# Reshaping a minibinder against a DUF4442 protein

Our target was the DUF4442 domain-containing protein from a Cyclobacteriaceae bacterium.

Target sequence: MKDLKKAQRMLWLFGFFKIPLIGFVKPKLLELTDKRMVVKIRLRRKTKNHLGSMYFGSLAIGADLAGAFQSFYIADKMKVKLSIVFKNFEASFLKRPESDVYFISEEGFTIKEMVEETIKTKERVTKDIKISAVTGYPINPEVVSEFVLGLSVKDKS

Starting minibinder: GIRLHFPDEEEMHDFSNAVKKAAKELGIPATVTESTDPNGTPMLRIDFDFGDDDDDDSGYNPFFLFLYLLDYYFLHLH

Predicted complex (target, then binder):
């Protein structure tokens, strides 16, 4: 519980300094384990009133935040400075969310292995990671989007 | 690259137009290609013409540019 609150503050600072739009959505970290991360983004009036399919843009921003932050958090725990980029971004927008959206990653072990590999080899390591965006979590989850991010990390320590 | 699959053509066209408008306003050379994926689902591919960033560790890359472009659209175009 204390670790979750500390990670929540890190997430807000990460979003604020990384991308201003992400910071203003005030993401909430609900679950954080070695493998799994769940980030909630509240469906706000501003995002509900924006034009057309840019609503899906908000989902893309959330997926980036979840993937990048999970990578940053894992590296921080290992005391490693990383270059973190996404070489590829693929999204399947299935439906517009009508309620708060939860971004779920189960890629923590994969990311840790990538970090360990770039430390050993001093080479850039690139691998796809998966993130799902759902509504109604945890009681009755419905997938609204699926993401595949080409995570690319390099040890900069 | 950036590849986006949409539930229908209207959503795809609206997103495509928004990206093109934001890129023009920001002076960012972006190519937006409308197509379909193998399942017949409307798809966009978005490419930024900034040169090679494969070995660049500055933190500036096409995906962050995509997020910046979306941020601009939310704040300034609608």
């Amino acid at each position: 519980m204390k670790d979750l609150k500390k990670a929540q503050r890190m997430l807000w600072l990460f979003g604020f300094f990384k991308i201003p739009l992400i910071g203003f959505v005030k993401p909430k970290l609900l679950e954080l384990t070695d493998k799994r991360m769940v980030v909630k983004i509240r469906l706000r009036r501003k995002t509900k009133n924006h034009l057309g399919s840019m609503y899906f843009g908000s989902l893309a921003i959330g997926a980036d935040l979840a993937g990048a932050f999970q990578s940053f958090y894992i590296a921080d725990k290992m005391k490693v400075k990383l270059s973190i980029v996404f070489k590829n971004f693929e999204a399947s927008f299935l439906k517009r969310p009508e309620s708060d959206v939860y971004f779920i990653s189960e890629e923590g072990f994969t990311i840790k292995e990538m970090v360990e590999e770039t430390i050993k080899t001093k080479e850039r390591v690139t691998k796809d990671i998966k993130i799902s965006a759902v509504t109604g979590y945890p009681i009755n989850p419905e997938v609204v989007s699926e993401f595949v991010l080409g995570l690319s990390v390099k040890d900069k320590s | 690259g950036i590849r986006l699959h949409f539930p229908d053509e209207e959503e795809m066209h609206d997103f495509s137009n928004a990206v093109k408008k934001a890129a023009k306003e920001l002076g960012i050379p972006a190519t937006v290609t409308e197509s379909t994926d193998p399942n017949g689902t409307p798809m966009l591919r978005i490419d930024f013409d900034f040169g090679d960033d494969d070995d660049d560790d500055s933190g500036y890359n096409p995906f962050f540019l995509f997020l910046y472009l979306l941020d601009y659209y939310f704040l300034h175009l609608h």

Structures and outcomes alike were computed, by comparing predicted complexes, and none was measured.

## The first strand and its neighbours

We began with I2L+P7N. The binder's Ile2, in its first strand, rested on the target's Phe89, and Pro7, in the following loop, lay against target Phe56 and Phe93. Relative to the starting design, the pair made a poorer predicted binder. Leu2 kept its partner, but Asn7 only grazed target Phe93 and Leu94, and the binder shifted. A polar amide was probably a poor substitute for proline's ring on that aromatic surface.

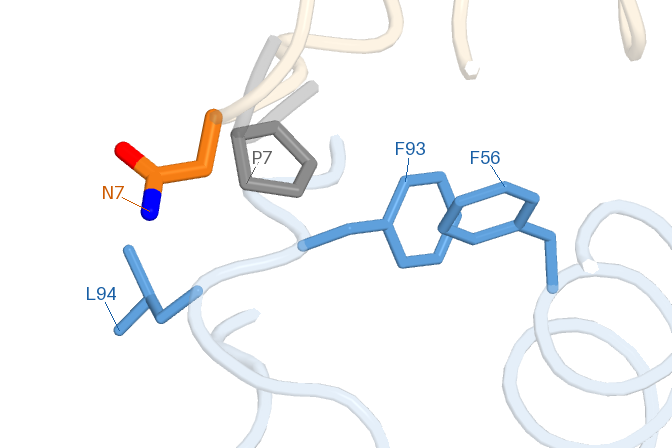
P7N beside target Phe56, Phe93 and Leu94, with the old side chain gray, the new one orange and target residues blue. Each close-up shows one of several predicted models, with close polar atoms joined by dashes; the text follows the consensus of the predictions, so the two can differ.

Step two was E11D+D71F. The binder's Glu11, in the first helix, touched target Ser53 and Phe56 and formed a salt bridge with Arg96. Its Asp71, in the second helix, hydrogen-bonded to the backbone of target Leu21. The swaps seemed to leave modelled complex formation about unaffected, so the starting design stayed. In a shifted pose, Asp11 kept the salt bridge, while Phe71 leaned on target Leu21 and Phe24, perhaps offsetting the lost hydrogen bond.

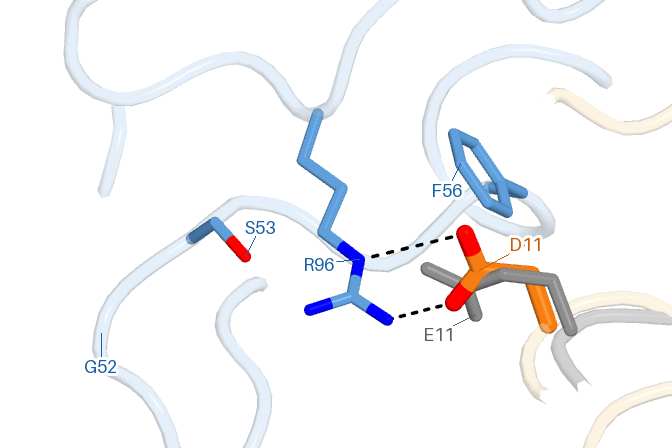
E11D with the target's Ser53, Phe56 and Arg96.

Next came L4I+E11Q+F63H+F74M. Besides Glu11, this changed Leu4, which sat on target Phe89 and Phe93, and two second-helix residues: Phe63, against target Asp64, Phe86 and Phe89, and Phe74, against target Leu21, His50 and Met54. The variant was predicted to perform worse than the best design so far. His63 hydrogen-bonded to target Asp64 and Met74 found new packing, but Ile4 and His63 both lost target Phe89, and Gln11 lost the salt bridge. Those losses may have outweighed the gains.

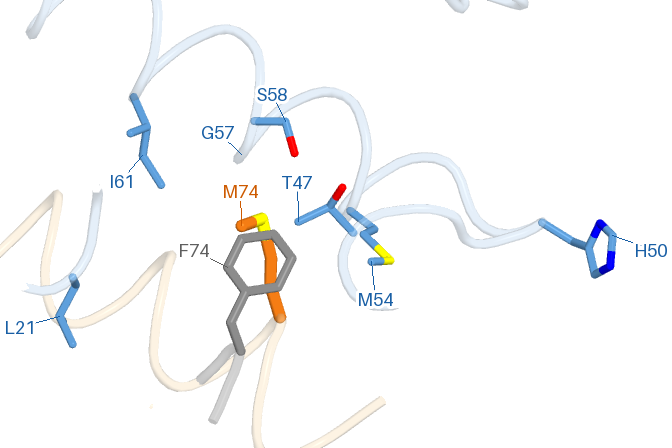
F74M among target residues including Leu21, His50, Met54 and Ile61.

Step four was L4F+H5Y+P7M+D71S. We had met three of these positions; the other, the binder's His5, hydrogen-bonded to target Glu90 and paired its backbone with target Ala91 and Phe93. The resulting binder was expected to grip less firmly. The pose moved, Phe4 added target Ala91, and Met7 left target Phe93. Tyr5 and Ser71 lost their predecessors' side-chain hydrogen bonds, and Ile2 came off target Phe89. Bulkier residues may have unsettled the strand's packing.

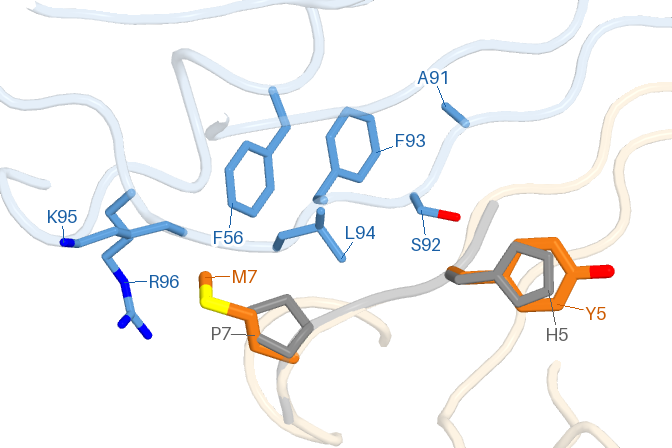
H5Y and P7M near the target's Phe56, Ser92, Phe93 and Leu94.

## The face of the second helix

Then came L67Q+H78F. The binder's Leu67 nestled among target Ile19, Ile61 and Asp64, while its terminal His78 only brushed target His50 and Leu51. With these swaps, the computed complex was about as stable as before. The binder resettled, with Gln67 hydrogen-bonding to target Asp64 and Phe78 lying on target Arg44. The nearby acid may have made a polar residue acceptable at position 67.

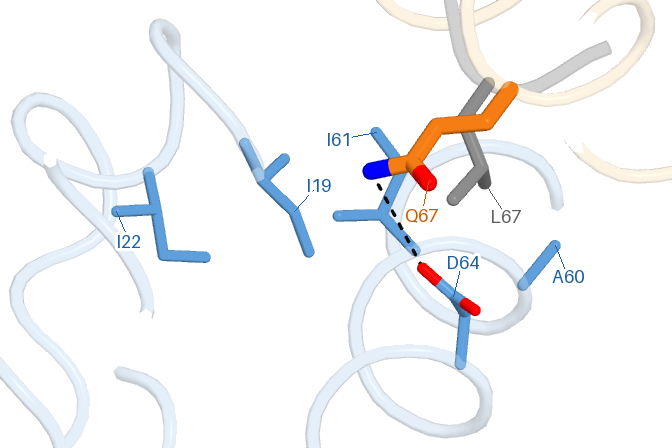
L67Q with target Ile19, Ile61 and Asp64.

In F66Y+L70A, the binder's Phe66 had scarcely reached target Ala60, whereas Leu70 had covered target Met54, Gly57 and Ile61. Predicted binding was roughly preserved. Neither new residue held a lasting contact, but the pose changed and the binder's Asp56 formed a salt bridge with target Lys154. New loop contacts possibly made up for the lost packing.

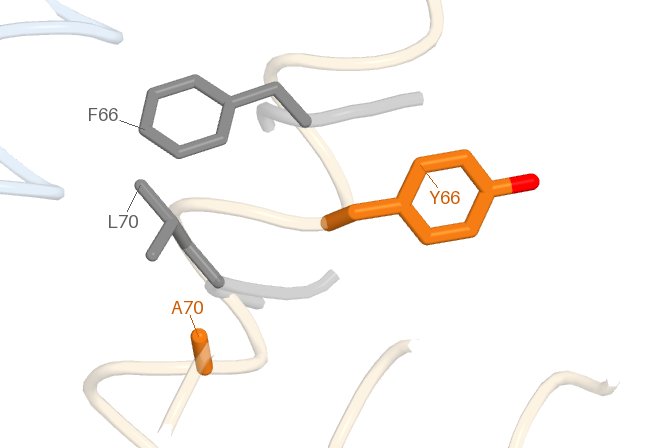
L70A and F66Y, with the old binder laid onto the new pose and no target residue close enough to draw.

Step seven, H5Y+F74L, replaced the histidine bonded to target Glu90 and the ring touching target Leu21, His50 and Met54. It made an essentially equivalent binder in the prediction. Tyr5 lost Glu90 but kept its backbone pairing, and Leu74 touched only target Met54. This suggested that neither original side chain was essential.

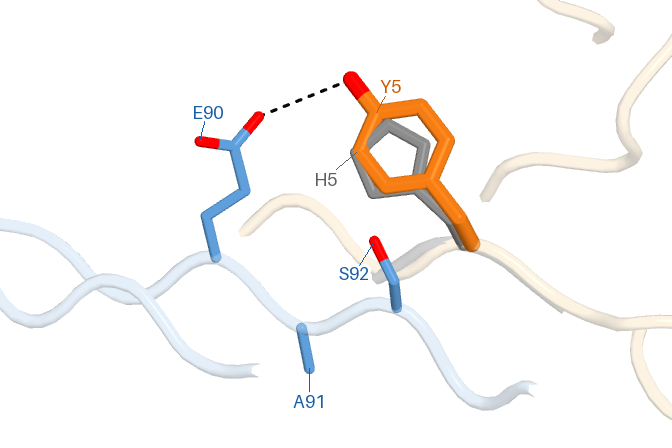
H5Y opposite the target's Glu90, Ala91 and Ser92.

## The paired strands

Step eight was G1S+L4K+H5Y+D57Q. The binder's Gly1 made backbone hydrogen bonds with target Lys87, Asn88 and Phe89, and Leu4 and His5 lay further along that target strand. The binder's Asp57, in a loop, formed a salt bridge with target Lys156. These swaps seemed to strongly disfavor modelled complex formation. No reliable arrangement emerged, so there were no new contacts to read. One plausible culprit was lysine's charge, placed where leucine had met two aromatic rings.

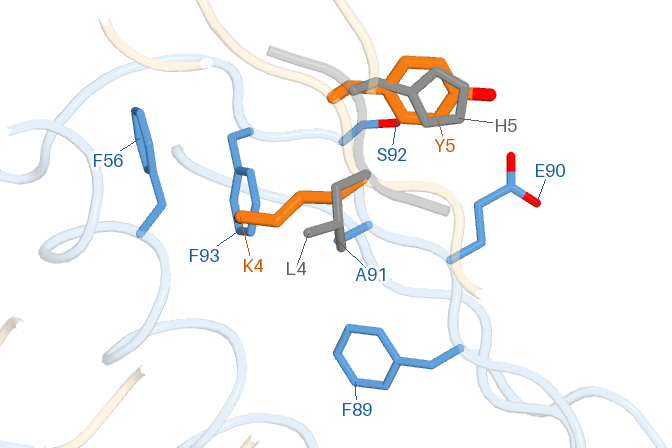
H5Y and L4K laid onto the earlier design's pose, near target Phe89, Glu90 and Phe93.

Next was R3V+L4R+E11A+F64L. The binder's Arg3 and Glu11 formed salt bridges with target Glu90 and Arg96, respectively. Leu4 sat on its two target phenylalanines, and the binder's Phe64 skimmed target Ile19 and Asp64. The variant was predicted to perform far worse than the best design so far. Again, the binder could not be placed with confidence. A charge at position 4 was the common thread, although removing two salt bridges could also have mattered.

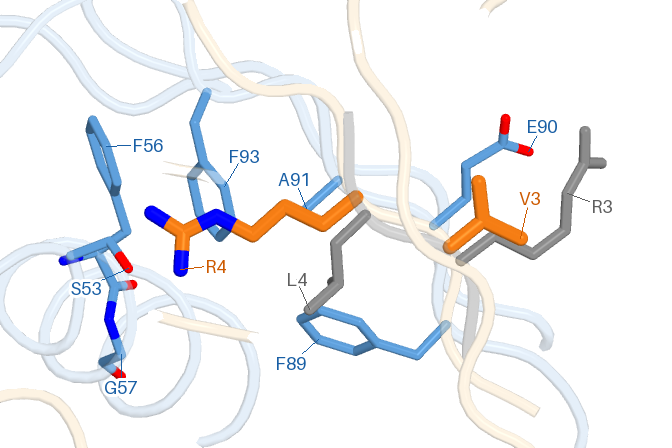
R3V and L4R laid onto the earlier design's pose, beside target Phe56, Phe89, Glu90 and Phe93.

Step ten, H5Y+Y73F, revisited the histidine facing target Glu90 and changed Tyr73, which leaned on target Met54. It yielded a binder expected to grip about as firmly. Tyr5 kept the strand pairing and Phe73 stayed on the methionine, so the hydroxyl at position 73 apparently added little.

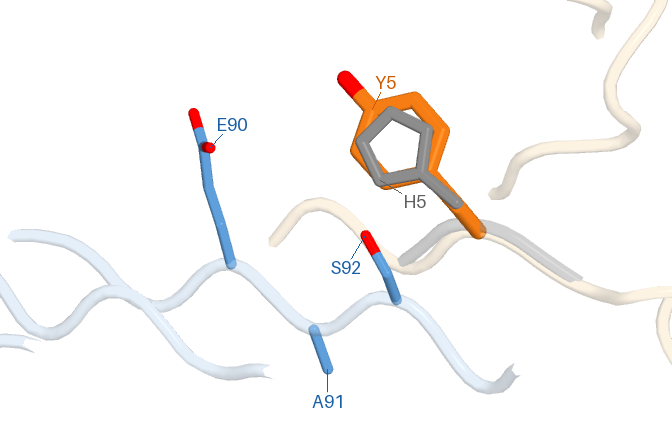
H5Y alongside target Glu90, Ala91 and Ser92.

Then we had F6P+E11Q+D54K+L75P. The binder's Phe6 lay against target Phe56 and Phe93, its Glu11 and Asp54 paired with target Arg96 and Lys87, and its Leu75 had no regular partner. With these swaps, the computed complex was much less stable. The pose changed, both salt bridges vanished, and Pro6 and Pro7 lost target Phe93. Proline lacks a backbone hydrogen-bond donor, so it may also have strained both the strand and the second helix.

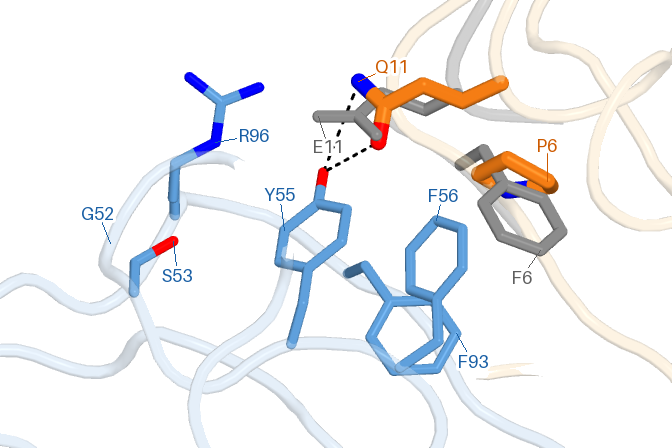
E11Q and F6P with the target's Tyr55, Phe56, Phe93 and Arg96.

R3K+D71T changed the arginine bridging to target Glu90 and the aspartate bonded to target Leu21. Modelled binding was essentially preserved. Lys3 kept its backbone bonds and still touched Glu90, without the salt bridge, while Thr71 rested on target Leu21 and Phe24. Both lost polar links looked dispensable when packing remained.

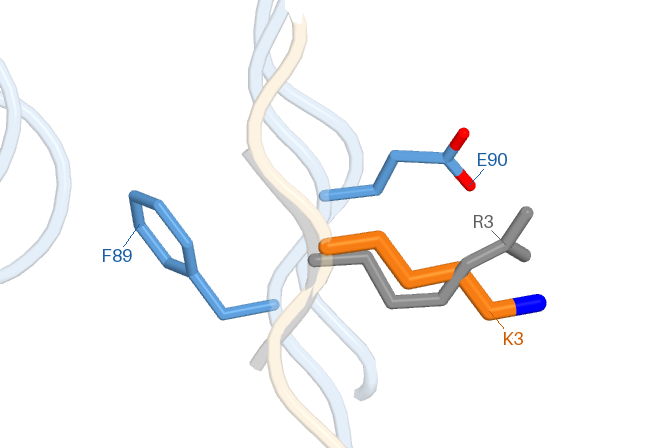
R3K next to target Phe89 and Glu90.

Step thirteen was G1S+R3Y+Y73L+H78I. The binder's Gly1 and Arg3 were paired with the target strand, Tyr73 touched target Met54, and His78 hardly engaged. Relative to the best design so far, this made a poorer predicted binder. Ser1 kept only the bond to target Phe89, Tyr3 had no salt bridge, and Leu73 lost contact, though Ile78 reached target Thr47. Fraying at the strand's tip was one possible cause.

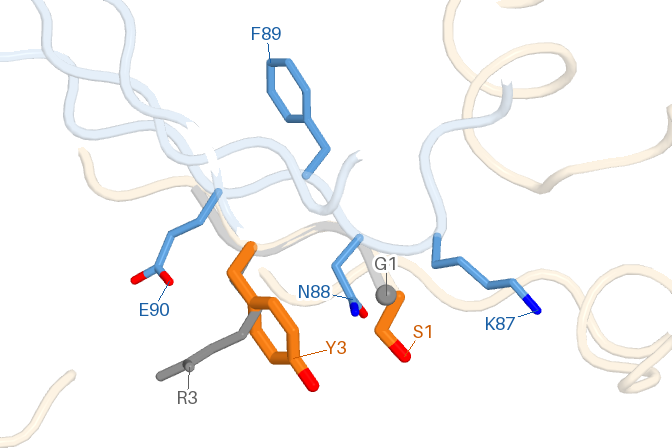
R3Y and G1S along the target's Lys87, Asn88, Phe89 and Glu90.

## The acidic loop and the second helix

Next came D57N+F63Y+D71S+F74K. The binder's Asp57 met target Ser83 and Lys156, Phe63 sat against target Asp64, Phe86 and Phe89, and Asp71 and Phe74 shared target Leu21. The swaps seemed to leave predicted complex formation largely unaffected. In a shifted pose, Asn57 let go, Ser71 stayed on Leu21, and Lys74 moved to target Thr47. Tyr63 hydrogen-bonded to the backbone of target Lys87 and Asn88, which perhaps balanced the losses.

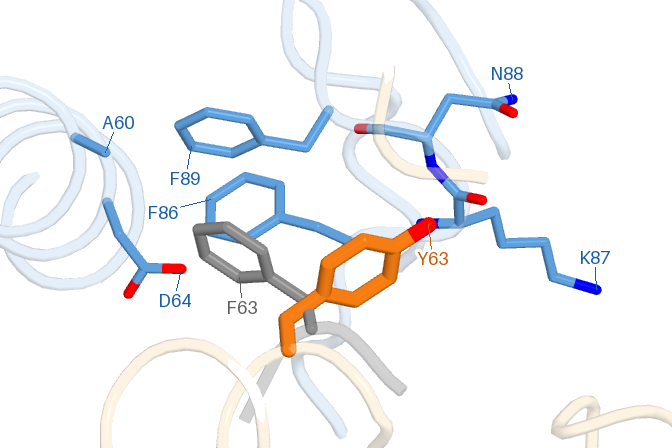
F63Y with target Asp64, Phe86, Lys87, Asn88 and Phe89.

Step fifteen, D57S+F63W, again replaced the partner of target Lys156 and the ring beside target Phe86 and Phe89. In the prediction, it performed on par with the best design so far, still the starting one. Ser57 made no lasting contact, and Trp63 touched target Asp64, Val85 and Phe86. The site apparently had room for a larger ring.

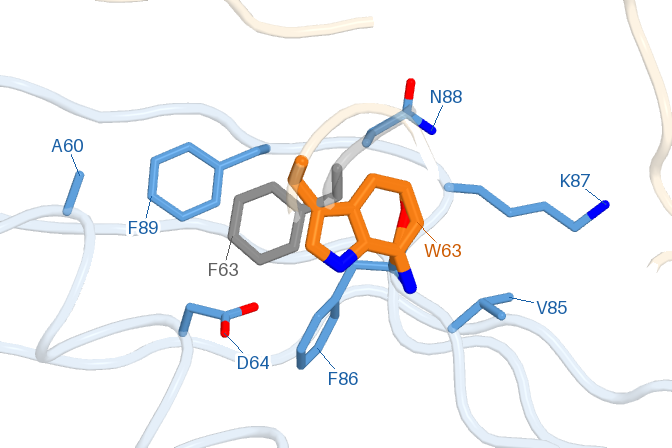
F63W near the target's Asp64, Val85, Phe86 and Phe89.

Step sixteen was E11D+F63M, changing the binder's acid at target Arg96 and its ring at target Asp64, Phe86 and Phe89. With these swaps, the computed complex was more stable, and both were carried forward. Asp11 kept the salt bridge and Met63 kept the ring's partners. The binder shifted, bringing Asp71 to target Ile22 and Leu75 to target Leu21. A flexible methionine may have let the helix settle. However, E11D had appeared before only alongside D71F, so neither swap could claim the credit alone.

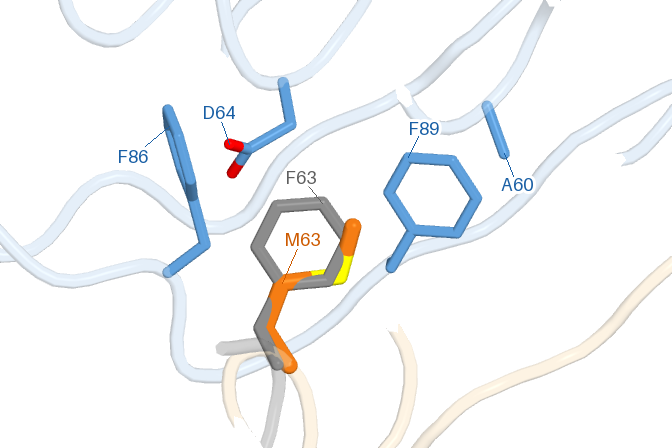
F63M among target Ala60, Asp64, Phe86 and Phe89.

On that design came L70I+D71Y+F74L+H78N. Here Leu70 touched target Gly57 and Ile61, Asp71 met target Leu21 and Ile22, Phe74 lay on target Met54, Ser58 and Ile61, and His78 grazed target Lys48. Predicted binding was improved, and all four swaps were kept. Ile70 held the same partners, Tyr71 spread over target Pro20, Leu21 and Phe24, and Leu74 reached target Phe24 and Tyr55. Asn78 hydrogen-bonded to the backbone of target Lys48. Together they probably fitted this hydrophobic patch better.

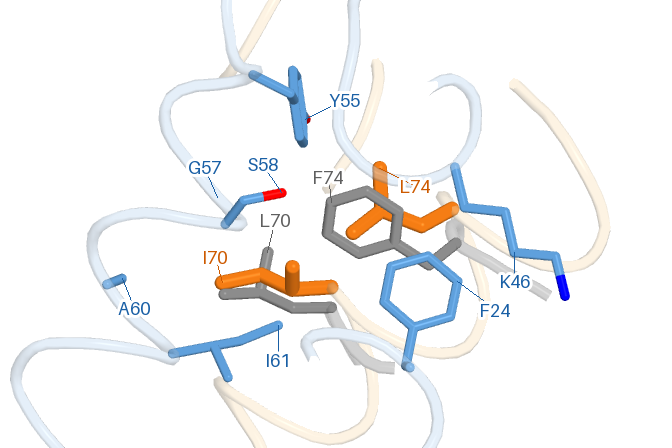
F74L and L70I with the target's Phe24, Tyr55, Gly57 and Ile61.

Step eighteen was H5Y+F66Y+Y71W+L74S. His5 still bonded to target Glu90, Phe66 now rested on target Ala60 and Phe89, and Tyr71 and Leu74 shared target Phe24. This yielded a binder expected to grip less firmly than the best design so far. The pose moved, and Tyr66 lost contact. Trp71 left target Pro20 and Leu21 and hydrogen-bonded to target Ser58, while Ser74 touched only target Met54. Lost packing on target Tyr55 and Phe89 may have explained the decline.

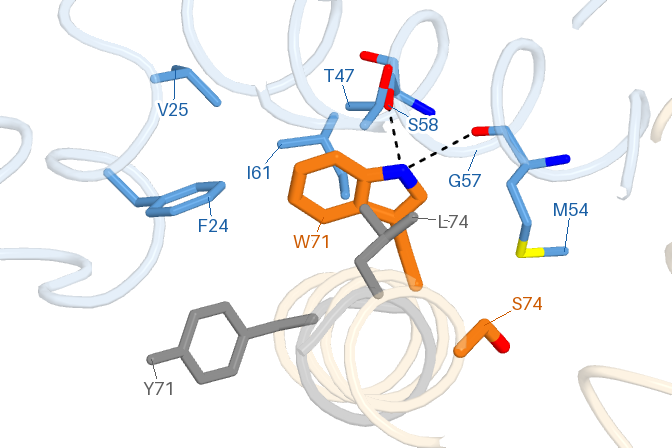
Y71W and L74S near target Phe24, Met54, Ser58 and Ile61.

## The whole interface

The best design overall came from step seventeen and carried E11D+F63M+L70I+D71Y+F74L+H78N.

Its sequence: GIRLHFPDEEDMHDFSNAVKKAAKELGIPATVTESTDPNGTPMLRIDFDFGDDDDDDSGYNPMFLFLYLIYYYLLHLN

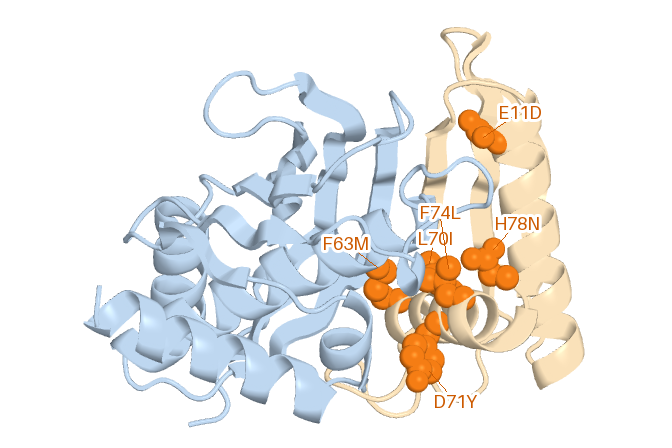
The whole final complex, with the target pale blue, the binder pale orange and side chains that differ from the start as orange spheres.

So what did this target want? The predictions favored a binder strand whose Gly1, Arg3 and His5 paired through their backbones with the target strand from Lys87 to Phe93. Lysine at 3 and tyrosine at 5 were tolerated. The nonpolar Ile2, Leu4, Phe6 and Pro7 covered target Phe56, Phe89 and Phe93, and an acid at binder position 11 faced target Arg96.

Along the second helix, the predictions favored a flexible nonpolar residue at 63, phenylalanine at 66, aliphatic side chains at 67, 70 and 74, and tyrosine at 71 against target Pro20, Leu21 and Phe24. The binder's Phe15 and Tyr73 added rings against target Tyr55, and Asn78 supplied a terminal hydrogen bond.

They disfavored designs with a positive charge at binder position 4, new prolines in the strand and helix, a neutral residue at 11, or replacements for Gly1 or Pro7. Every swap travelled with others, so these were predicted preferences for combinations, with no single residue's contribution established.